A tryptophan, the largest of the amino acids, sits on a helix at the site we study on flavodoxin from Meiothermus. The site also takes in a strand edge and a proline-rich stretch leading into another helix. Our binder is a nanobody. All structures and binding effects here are computed predictions, not measurements, and they may be mistaken.

Target sequence: MGTWRILIAYASRLGSTREIAQVIGKVLARRGIGVEVRPVEEVEHLEGYQAVMVGSPIREGQWLPEARDFVQTHRDALRQLPLVYFAVSGLMSNPTPEHFHEVYGYLSEVRAMAEPWEVGIFAGSLDYDRLEPHQLVKVLSKGLPKGDFRRWQDVQAWAEDVADRLLLEQARQQASRSGEKSFKPSSGDTPKPG

Starting nanobody: QVQLQESGGGLVQPGGSLRLSCAASGSAFSKYNLGWYRQPPGKQREWVATITTKGETSYADSVKGRFAISRDNAKNTVYLQMNDLKPEDTAVYYCNAFDNVRISWGQGTQVTVSS

Structure prediction before any mutation:
Amino acid sequence: MGTWRILIAYASRLGSTREIAQVIGKVLARRGIGVEVRPVEEVEHLEGYQAVMVGSPIREGQWLPEARDFVQTHRDALRQLPLVYFAVSGLMSNPTPEHFHEVYGYLSEVRAMAEPWEVGIFAGSLDYDRLEPHQLVKVLSKGLPKGDFRRWQDVQAWAEDVADRLLLEQARQQASRSGEKSFKPSSGDTPKPG
Amino acid sequence: QVQLQESGGGLVQPGGSLRLSCAASGSAFSKYNLGWYRQPPGKQREWVATITTKGETSYADSVKGRFAISRDNAKNTVYLQMNDLKPEDTAVYYCNAFDNVRISWGQGTQVTVSS
């Protein structure tokens, strides 16, 4: 019953990224991994977790401030653990190579603080009615359409790949701790004359 | 996942040429867009070239007309032909493979253009 506990720490404004974090968590849990899904603001320390995922939407060319603060605050611990990032961006409603590279580039700051094993990049959802007027003007000026552009099969497939990697690392660490000995014949295997 | 290994870097004089190769293993190569980035000394990594799954190419302005990206799906290899090299092309060159979700990187190969 040596179950790894994995933290999925997310930042979210309108719920799109929270829902992606929750789906990732369900995939990992289905694979037998212990998972906690928490807003970054509710996480005070990383004690007791064997791996961490951090996710945020992209706003103004960056992760949200609370996600960036989380990585900076916990930088030393994150560098010692398996670490995965994901980002959610309206640019991926139209997934072109140029948009992919642009979104990936926005992670340069957090990657410099703590380099992850993997990065997932996903489209989000956008409800114009939930935006402040200045946010709506900016969204419209960038041509970002309203709607739900999340490709849930992509999120799930990516999460399965991450789970594979986490389970392999768990097995490697468990084998190291078990101190498995090679079997060797001993005096108990030698028949007595008799 | 796909794993990438670059080769072909080295020291070359200005005006010279090099051909970089990047061999892929693992997942199906033909499903990925492929590209090259470079990181000059003391600078941030910058995009160089991309070739899509359909074979469409694009280039940074600084290399257009001098560099050519190509792919050979039968050999699971992407290439960067670099002609008329200049000192400012000195960098570690990284190949990459990406889809709509994730990106995989090679370890990089050093190109040095020096008189």

Numbering is sequential along each chain, not by an antibody scheme. Mutations always refer to the binder.

At the start, the binder's CDR3 makes most of the contacts, reaching from the target's Pro95 to its Trp158 and Asp161. From the framework, Tyr37 and Trp105 hydrogen-bond to the target's His101 and Tyr104, respectively. Each trial mutates the running best, which begins as this design.

## Trial 1: positions 101 and 102

With V101D and R102K introduced, predicted affinity falls sharply. In CDR3, Val101 makes a backbone hydrogen bond with the target's Ile121 and packs against Phe122, Asp154 and Trp158, while Arg102 rests on Trp158 and forms a salt bridge with Asp161. The variant has no reliable pose. Lysine keeps the positive charge, so suspicion falls on the aspartate, which would bring a negative charge among aromatic rings and close to Asp154.

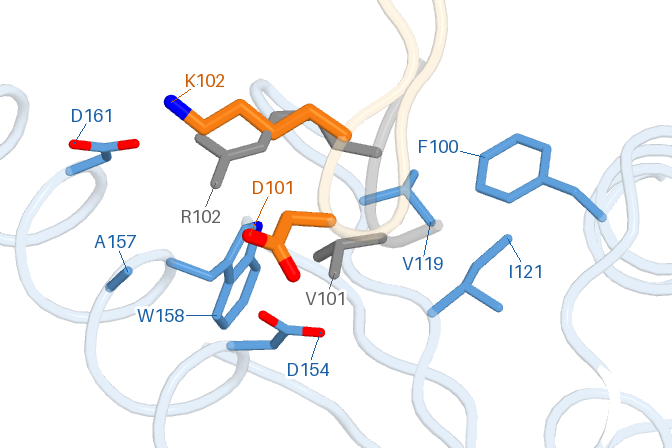
V101D and R102K laid onto the earlier pose, with old side chains gray, new ones orange, and target residues including Ile121, Asp154, Trp158 and Asp161 blue. Here and below, any dashes link polar atoms that lie close in one sampled model; the discussion ignores those that don't recur across predictions.

## Trial 2: positions 58 and 98

Modeling suggests that, upon S58A and F98S, the binder retains its affinity. In CDR3, Phe98 covers the target's Pro97, Phe100 and His101, whereas serine reaches only Phe100. In CDR2, Ala58 settles against the target's Glu98, which Ser58 only grazes. Other contacts shift, including a new hydrogen bond from the binder's Thr50 to the target's His101, and gains may offset losses. Neither mutation is kept.

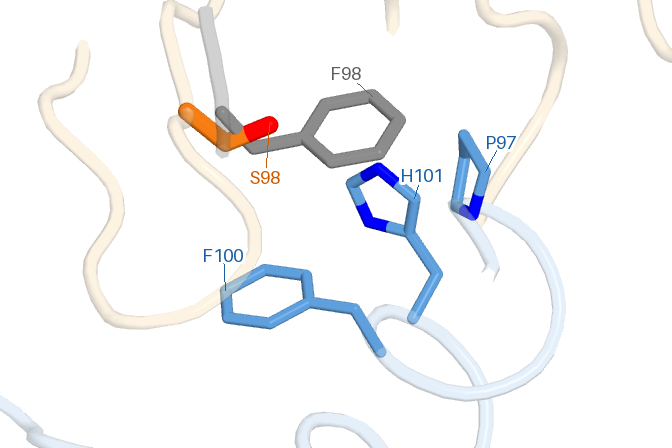
F98S with the target's Pro97, Phe100 and His101.

## Trial 3: positions 100 and 101

The predicted binding call for N100M with V101D is a large loss. The binder's Asn100 originally lies against the target's Pro95, but this variant cannot be placed with confidence. V101D is common to both losses so far, which points to the aspartate and leaves the methionine unjudged.

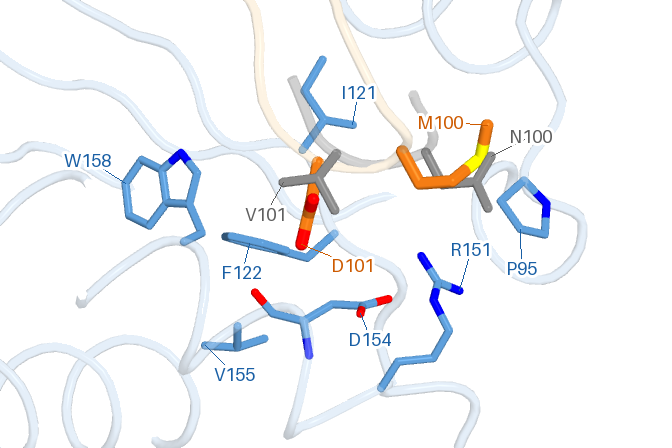
N100M and V101D with the target's Pro95, Ile121, Phe122, Asp154 and Trp158.

## Trial 4: position 101

Should V101M be made, recognition of the target is expected to deteriorate severely. No dependable pose remains, although methionine is also hydrophobic. We infer that shape matters too: valine is compact and branched at its beta carbon, which suits strand-like pairing with the target's Ile121 and a close fit beside Trp158. Neither methionine nor aspartate has that shape.

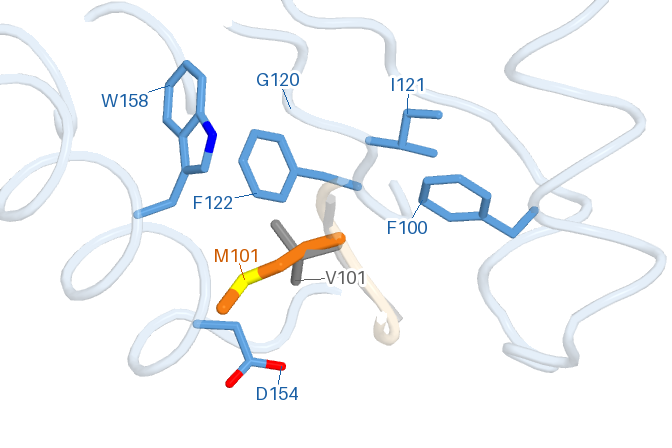
V101M with the target's Ile121, Phe122, Asp154 and Trp158.

## Trial 5: positions 33 and 103

N33G and I103T in the binder: likely a poorer binder than the running best. Asn33 in CDR1 only brushes the target's Pro97, while Ile103 in CDR3 lies against the target's Phe100 and Tyr104. The variant's pose is uncertain. Smaller, polar threonine probably covers those rings less well, though glycine could also loosen CDR1.

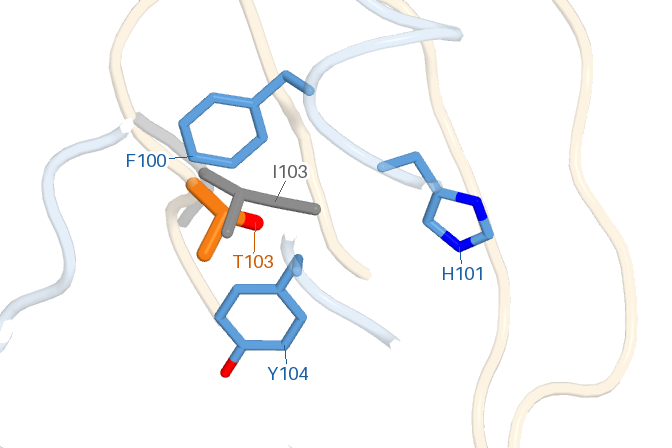
I103T with the target's Phe100, His101 and Tyr104.

## Trial 6: positions 50 and 100

For T50Y with N100I, the model expects binding to rise greatly. In CDR2, Thr50 hardly reaches the target's Pro97 and His101, whereas tyrosine packs against both. Ile100 keeps the contact with the target's Pro95, now through a nonpolar side chain that should suit a proline ring. The binder's Tyr37 gains contact with the target's Tyr104, and its Gln1 loses a hydrogen bond to Glu118. Either mutation could contribute, and the pair becomes the running best.

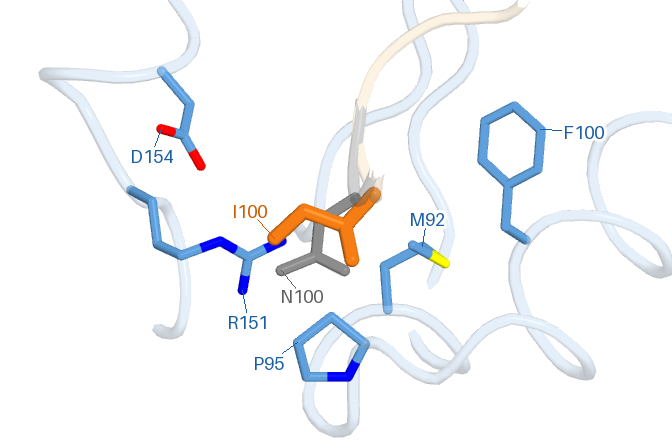
N100I with the target's Met92, Pro95, Phe100, Arg151 and Asp154.

## Trial 7: positions 30 and 102

With S30T and R102K introduced, predicted affinity rises. Position 30 makes no lasting target contact before or after. Lys102 keeps both the packing on the target's Trp158 and the salt bridge with Asp161, though it no longer packs against that aspartate. These contacts do not explain the gain, but the tolerance of lysine supports our suspicion of V101D in trial 1. Both mutations are carried forward.

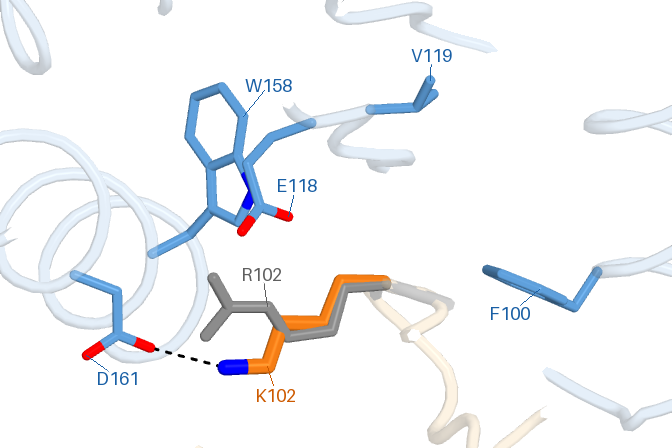
R102K with the target's Glu118, Val119, Trp158 and Asp161.

## Trial 8: positions 50 and 96

Modeling suggests that, upon Y50W and N96L, the binder loses much of its affinity. Tyr50 lies on the target's Pro97 and His101, and Asn96, at the base of CDR3, just touches that same histidine. No convincing pose emerges for the variant. Tryptophan may be too bulky, or leucine may disturb the base of the loop; we cannot tell which.

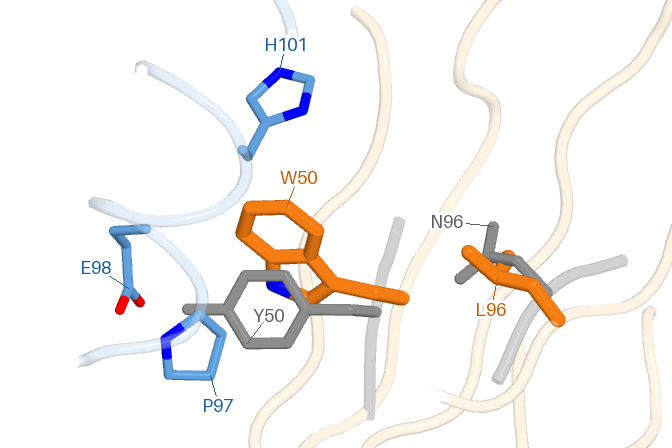
Y50W and N96L with the target's Pro97, Glu98 and His101.

## Trial 9: positions 96 and 103

The predicted binding call for N96T with I103V is a heavy loss. Both look conservative, yet the model finds no secure placement. Valine offers one carbon fewer to the target's Phe100 and Tyr104, and the binder's Asn96 may help shape CDR3 despite its slight contact with the target's His101. Each position has now appeared in two losses, but never alone.

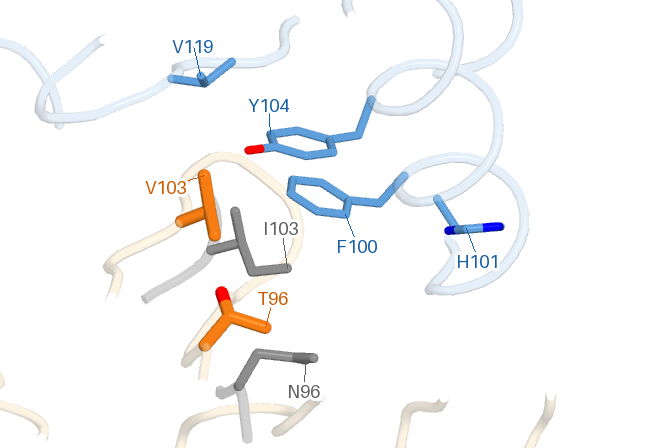
N96T and I103V with the target's Phe100, His101, Tyr104 and Val119.

## Trial 10: position 50

Should Y50T be made, recognition is predicted to deteriorate markedly. This reversion removes the ring lying against the target's Pro97 and His101, and the pose becomes unreliable. Although the starting design docks with threonine here, the running best depends on tyrosine, probably because it fills space that threonine cannot reach.

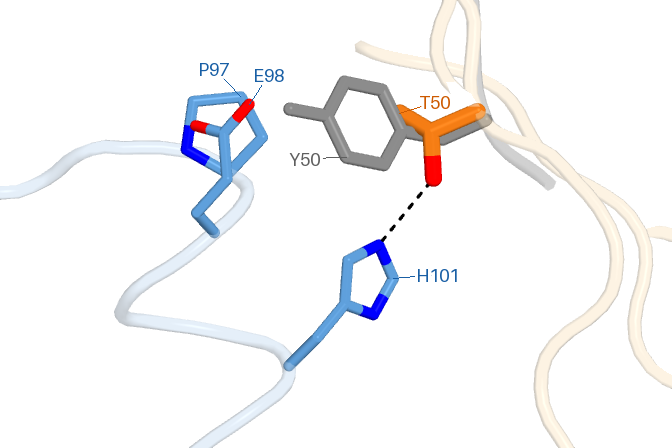
Y50T with the target's Pro97, Glu98 and His101.

## Trial 11: position 54

K54E in the binder: likely a better binder than the running best. Neither lysine nor glutamate at this CDR2 position holds a contact with the target, so the effect appears indirect and its cause is unclear. The binder's Asn33 and Thr52 now pack on the target's Pro97, while Tyr50 leaves that proline and Tyr37 loses its hydrogen bond and packing with the target's His101. K54E joins the running best.

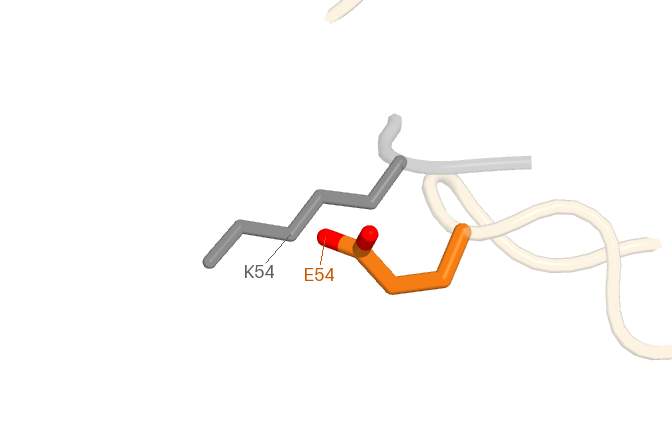
K54E, with no target residue close enough to be drawn.

## Trial 12: positions 99 and 102

For D99V with K102V, the model expects binding to fall steeply. The binder's Asp99 only skims the target's Phe100, but Lys102 lies along Trp158 and pairs with Asp161. The variant has no trustworthy pose. Valine lacks the length and charge that arginine and lysine share, a plausible cause, although losing Asp99 could also reshape CDR3.

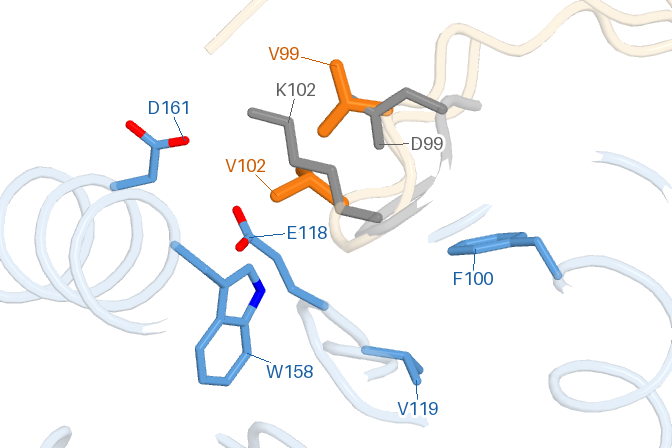
D99V and K102V with the target's Phe100, Trp158 and Asp161.

## Trial 13: positions 34 and 55

With L34M and G55D introduced, predicted affinity holds steady. Position 34 in CDR1 and position 55 in CDR2 have no sustained contact with the target in either version, which fits the neutral result. The running best is unchanged.

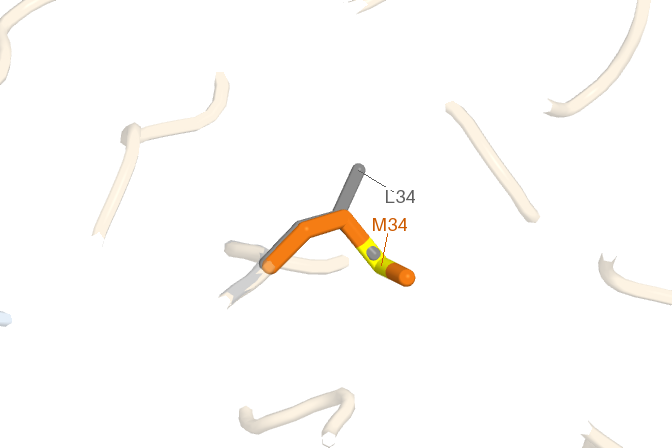
L34M, with no target residue near enough to be drawn.

## Trial 14: positions 31 and 56

Modeling suggests that, upon K31E and E56K, the binder keeps about the same affinity. Position 31 stays clear of the target. In CDR2, Lys56 forms a salt bridge with the target's Glu98 where Glu56 has no steady partner, and the binder's Ile100 also picks up the target's Thr96. The added contacts bring no clear benefit, and the pair is set aside.

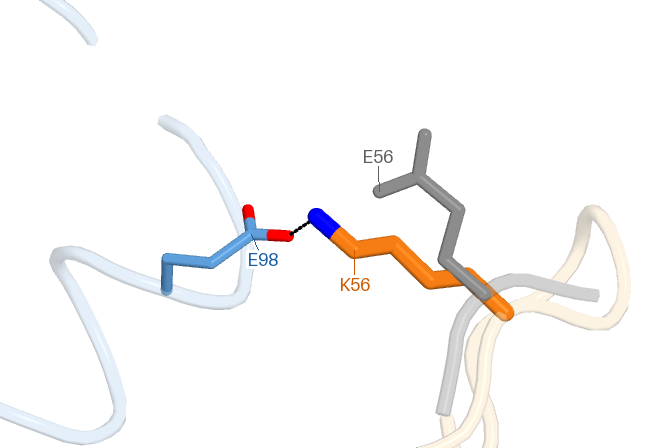
E56K with the target's Glu98.

## Trial 15: position 56

The predicted binding call for E56K alone is no change. The salt bridge with the target's Glu98 forms again, so K31E is unlikely to be masking a gain in trial 14. An ion pair at a surface competes with water and restrains flexible side chains, which may cancel its attraction. Glu56 stays.

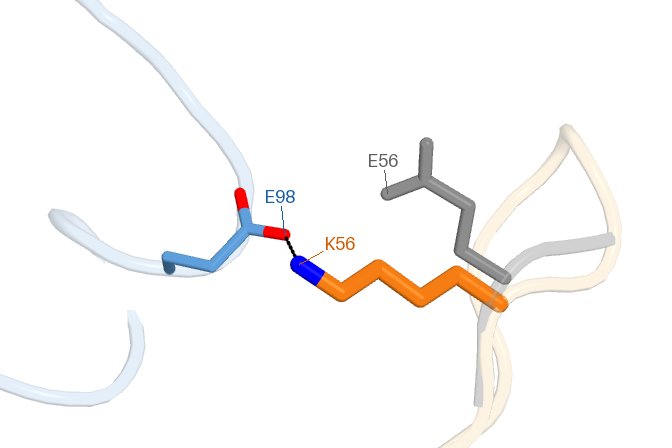
E56K on its own, with the target's Glu98.

## Trial 16: positions 33 and 98

Should N33D and F98H be made, recognition is expected to deteriorate badly. Both original residues lean on the target's Pro97, and Phe98 also meets the target's Phe100. The variant cannot be docked with any certainty. Since the polar F98S is tolerated in trial 2, a new charge beside the proline is a reasonable suspect. That trial has a different background and a second mutation, however, so histidine is not cleared.

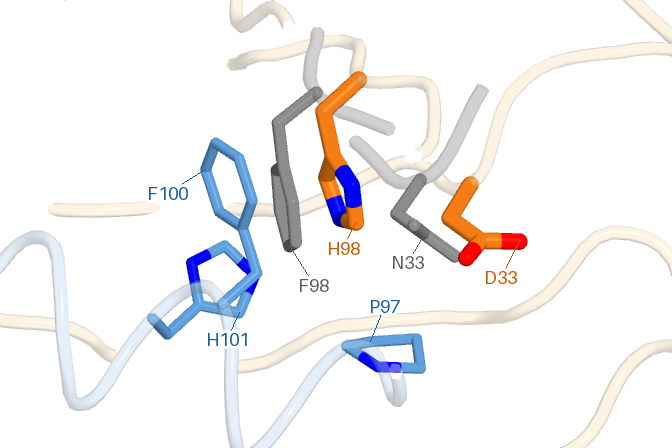
N33D and F98H with the target's Pro97, Phe100 and His101.

## What this target asks of a binder

The best design overall comes from trial 11 and carries S30T, T50Y, K54E, N100I and R102K. It has a confidently modeled interface and is predicted to bind far better than the start.

Final nanobody: QVQLQESGGGLVQPGGSLRLSCAASGSAFTKYNLGWYRQPPGKQREWVAYITTEGETSYADSVKGRFAISRDNAKNTVYLQMNDLKPEDTAVYYCNAFDIVKISWGQGTQVTVSS

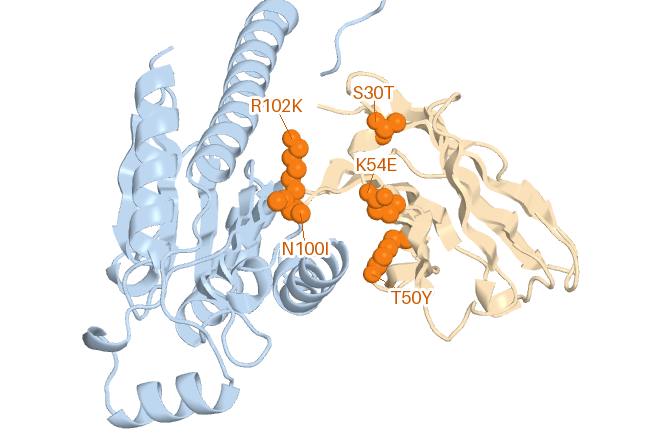
The final complex, with the target pale blue, the binder pale orange and side chains that differ from the start as orange spheres.

The predictions favor a CDR3 with compact Val101, paired by its backbone to the target's Ile121 and fitted against Phe122, Asp154 and Trp158. Next to it they favor a long, positive side chain at 102, lying on Trp158 and reaching Asp161. Toward the other helix, they favor Tyr50 against the target's His101. Val101 and Tyr50 have the firmest support, since replacing either alone brings a large predicted loss.

On evidence from paired mutations, the predictions also favor nonpolar Ile100 on the target's Pro95 and full-length Ile103 on its Phe100 and Tyr104. The binder's Asn33, Thr52 and Phe98 surround the target's Pro97, though the ring at 98 may be dispensable. From the framework, Trp47 meets the target's His101, and Tyr37 and Trp105 meet its Tyr104. Glutamate is preferred to lysine at binder position 54, without a direct contact to explain it.

The predictions disfavor aspartate or methionine at 101 and a return to threonine at 50. More tentatively, they warn against enlarging Tyr50, shortening Ile103, removing the charge at 102, or replacing Asn33, Asn96 or Asp99. An extra salt bridge to the target's Glu98 earns no predicted gain, so close nonpolar fit around the site's aromatic rings and prolines appears the better guide.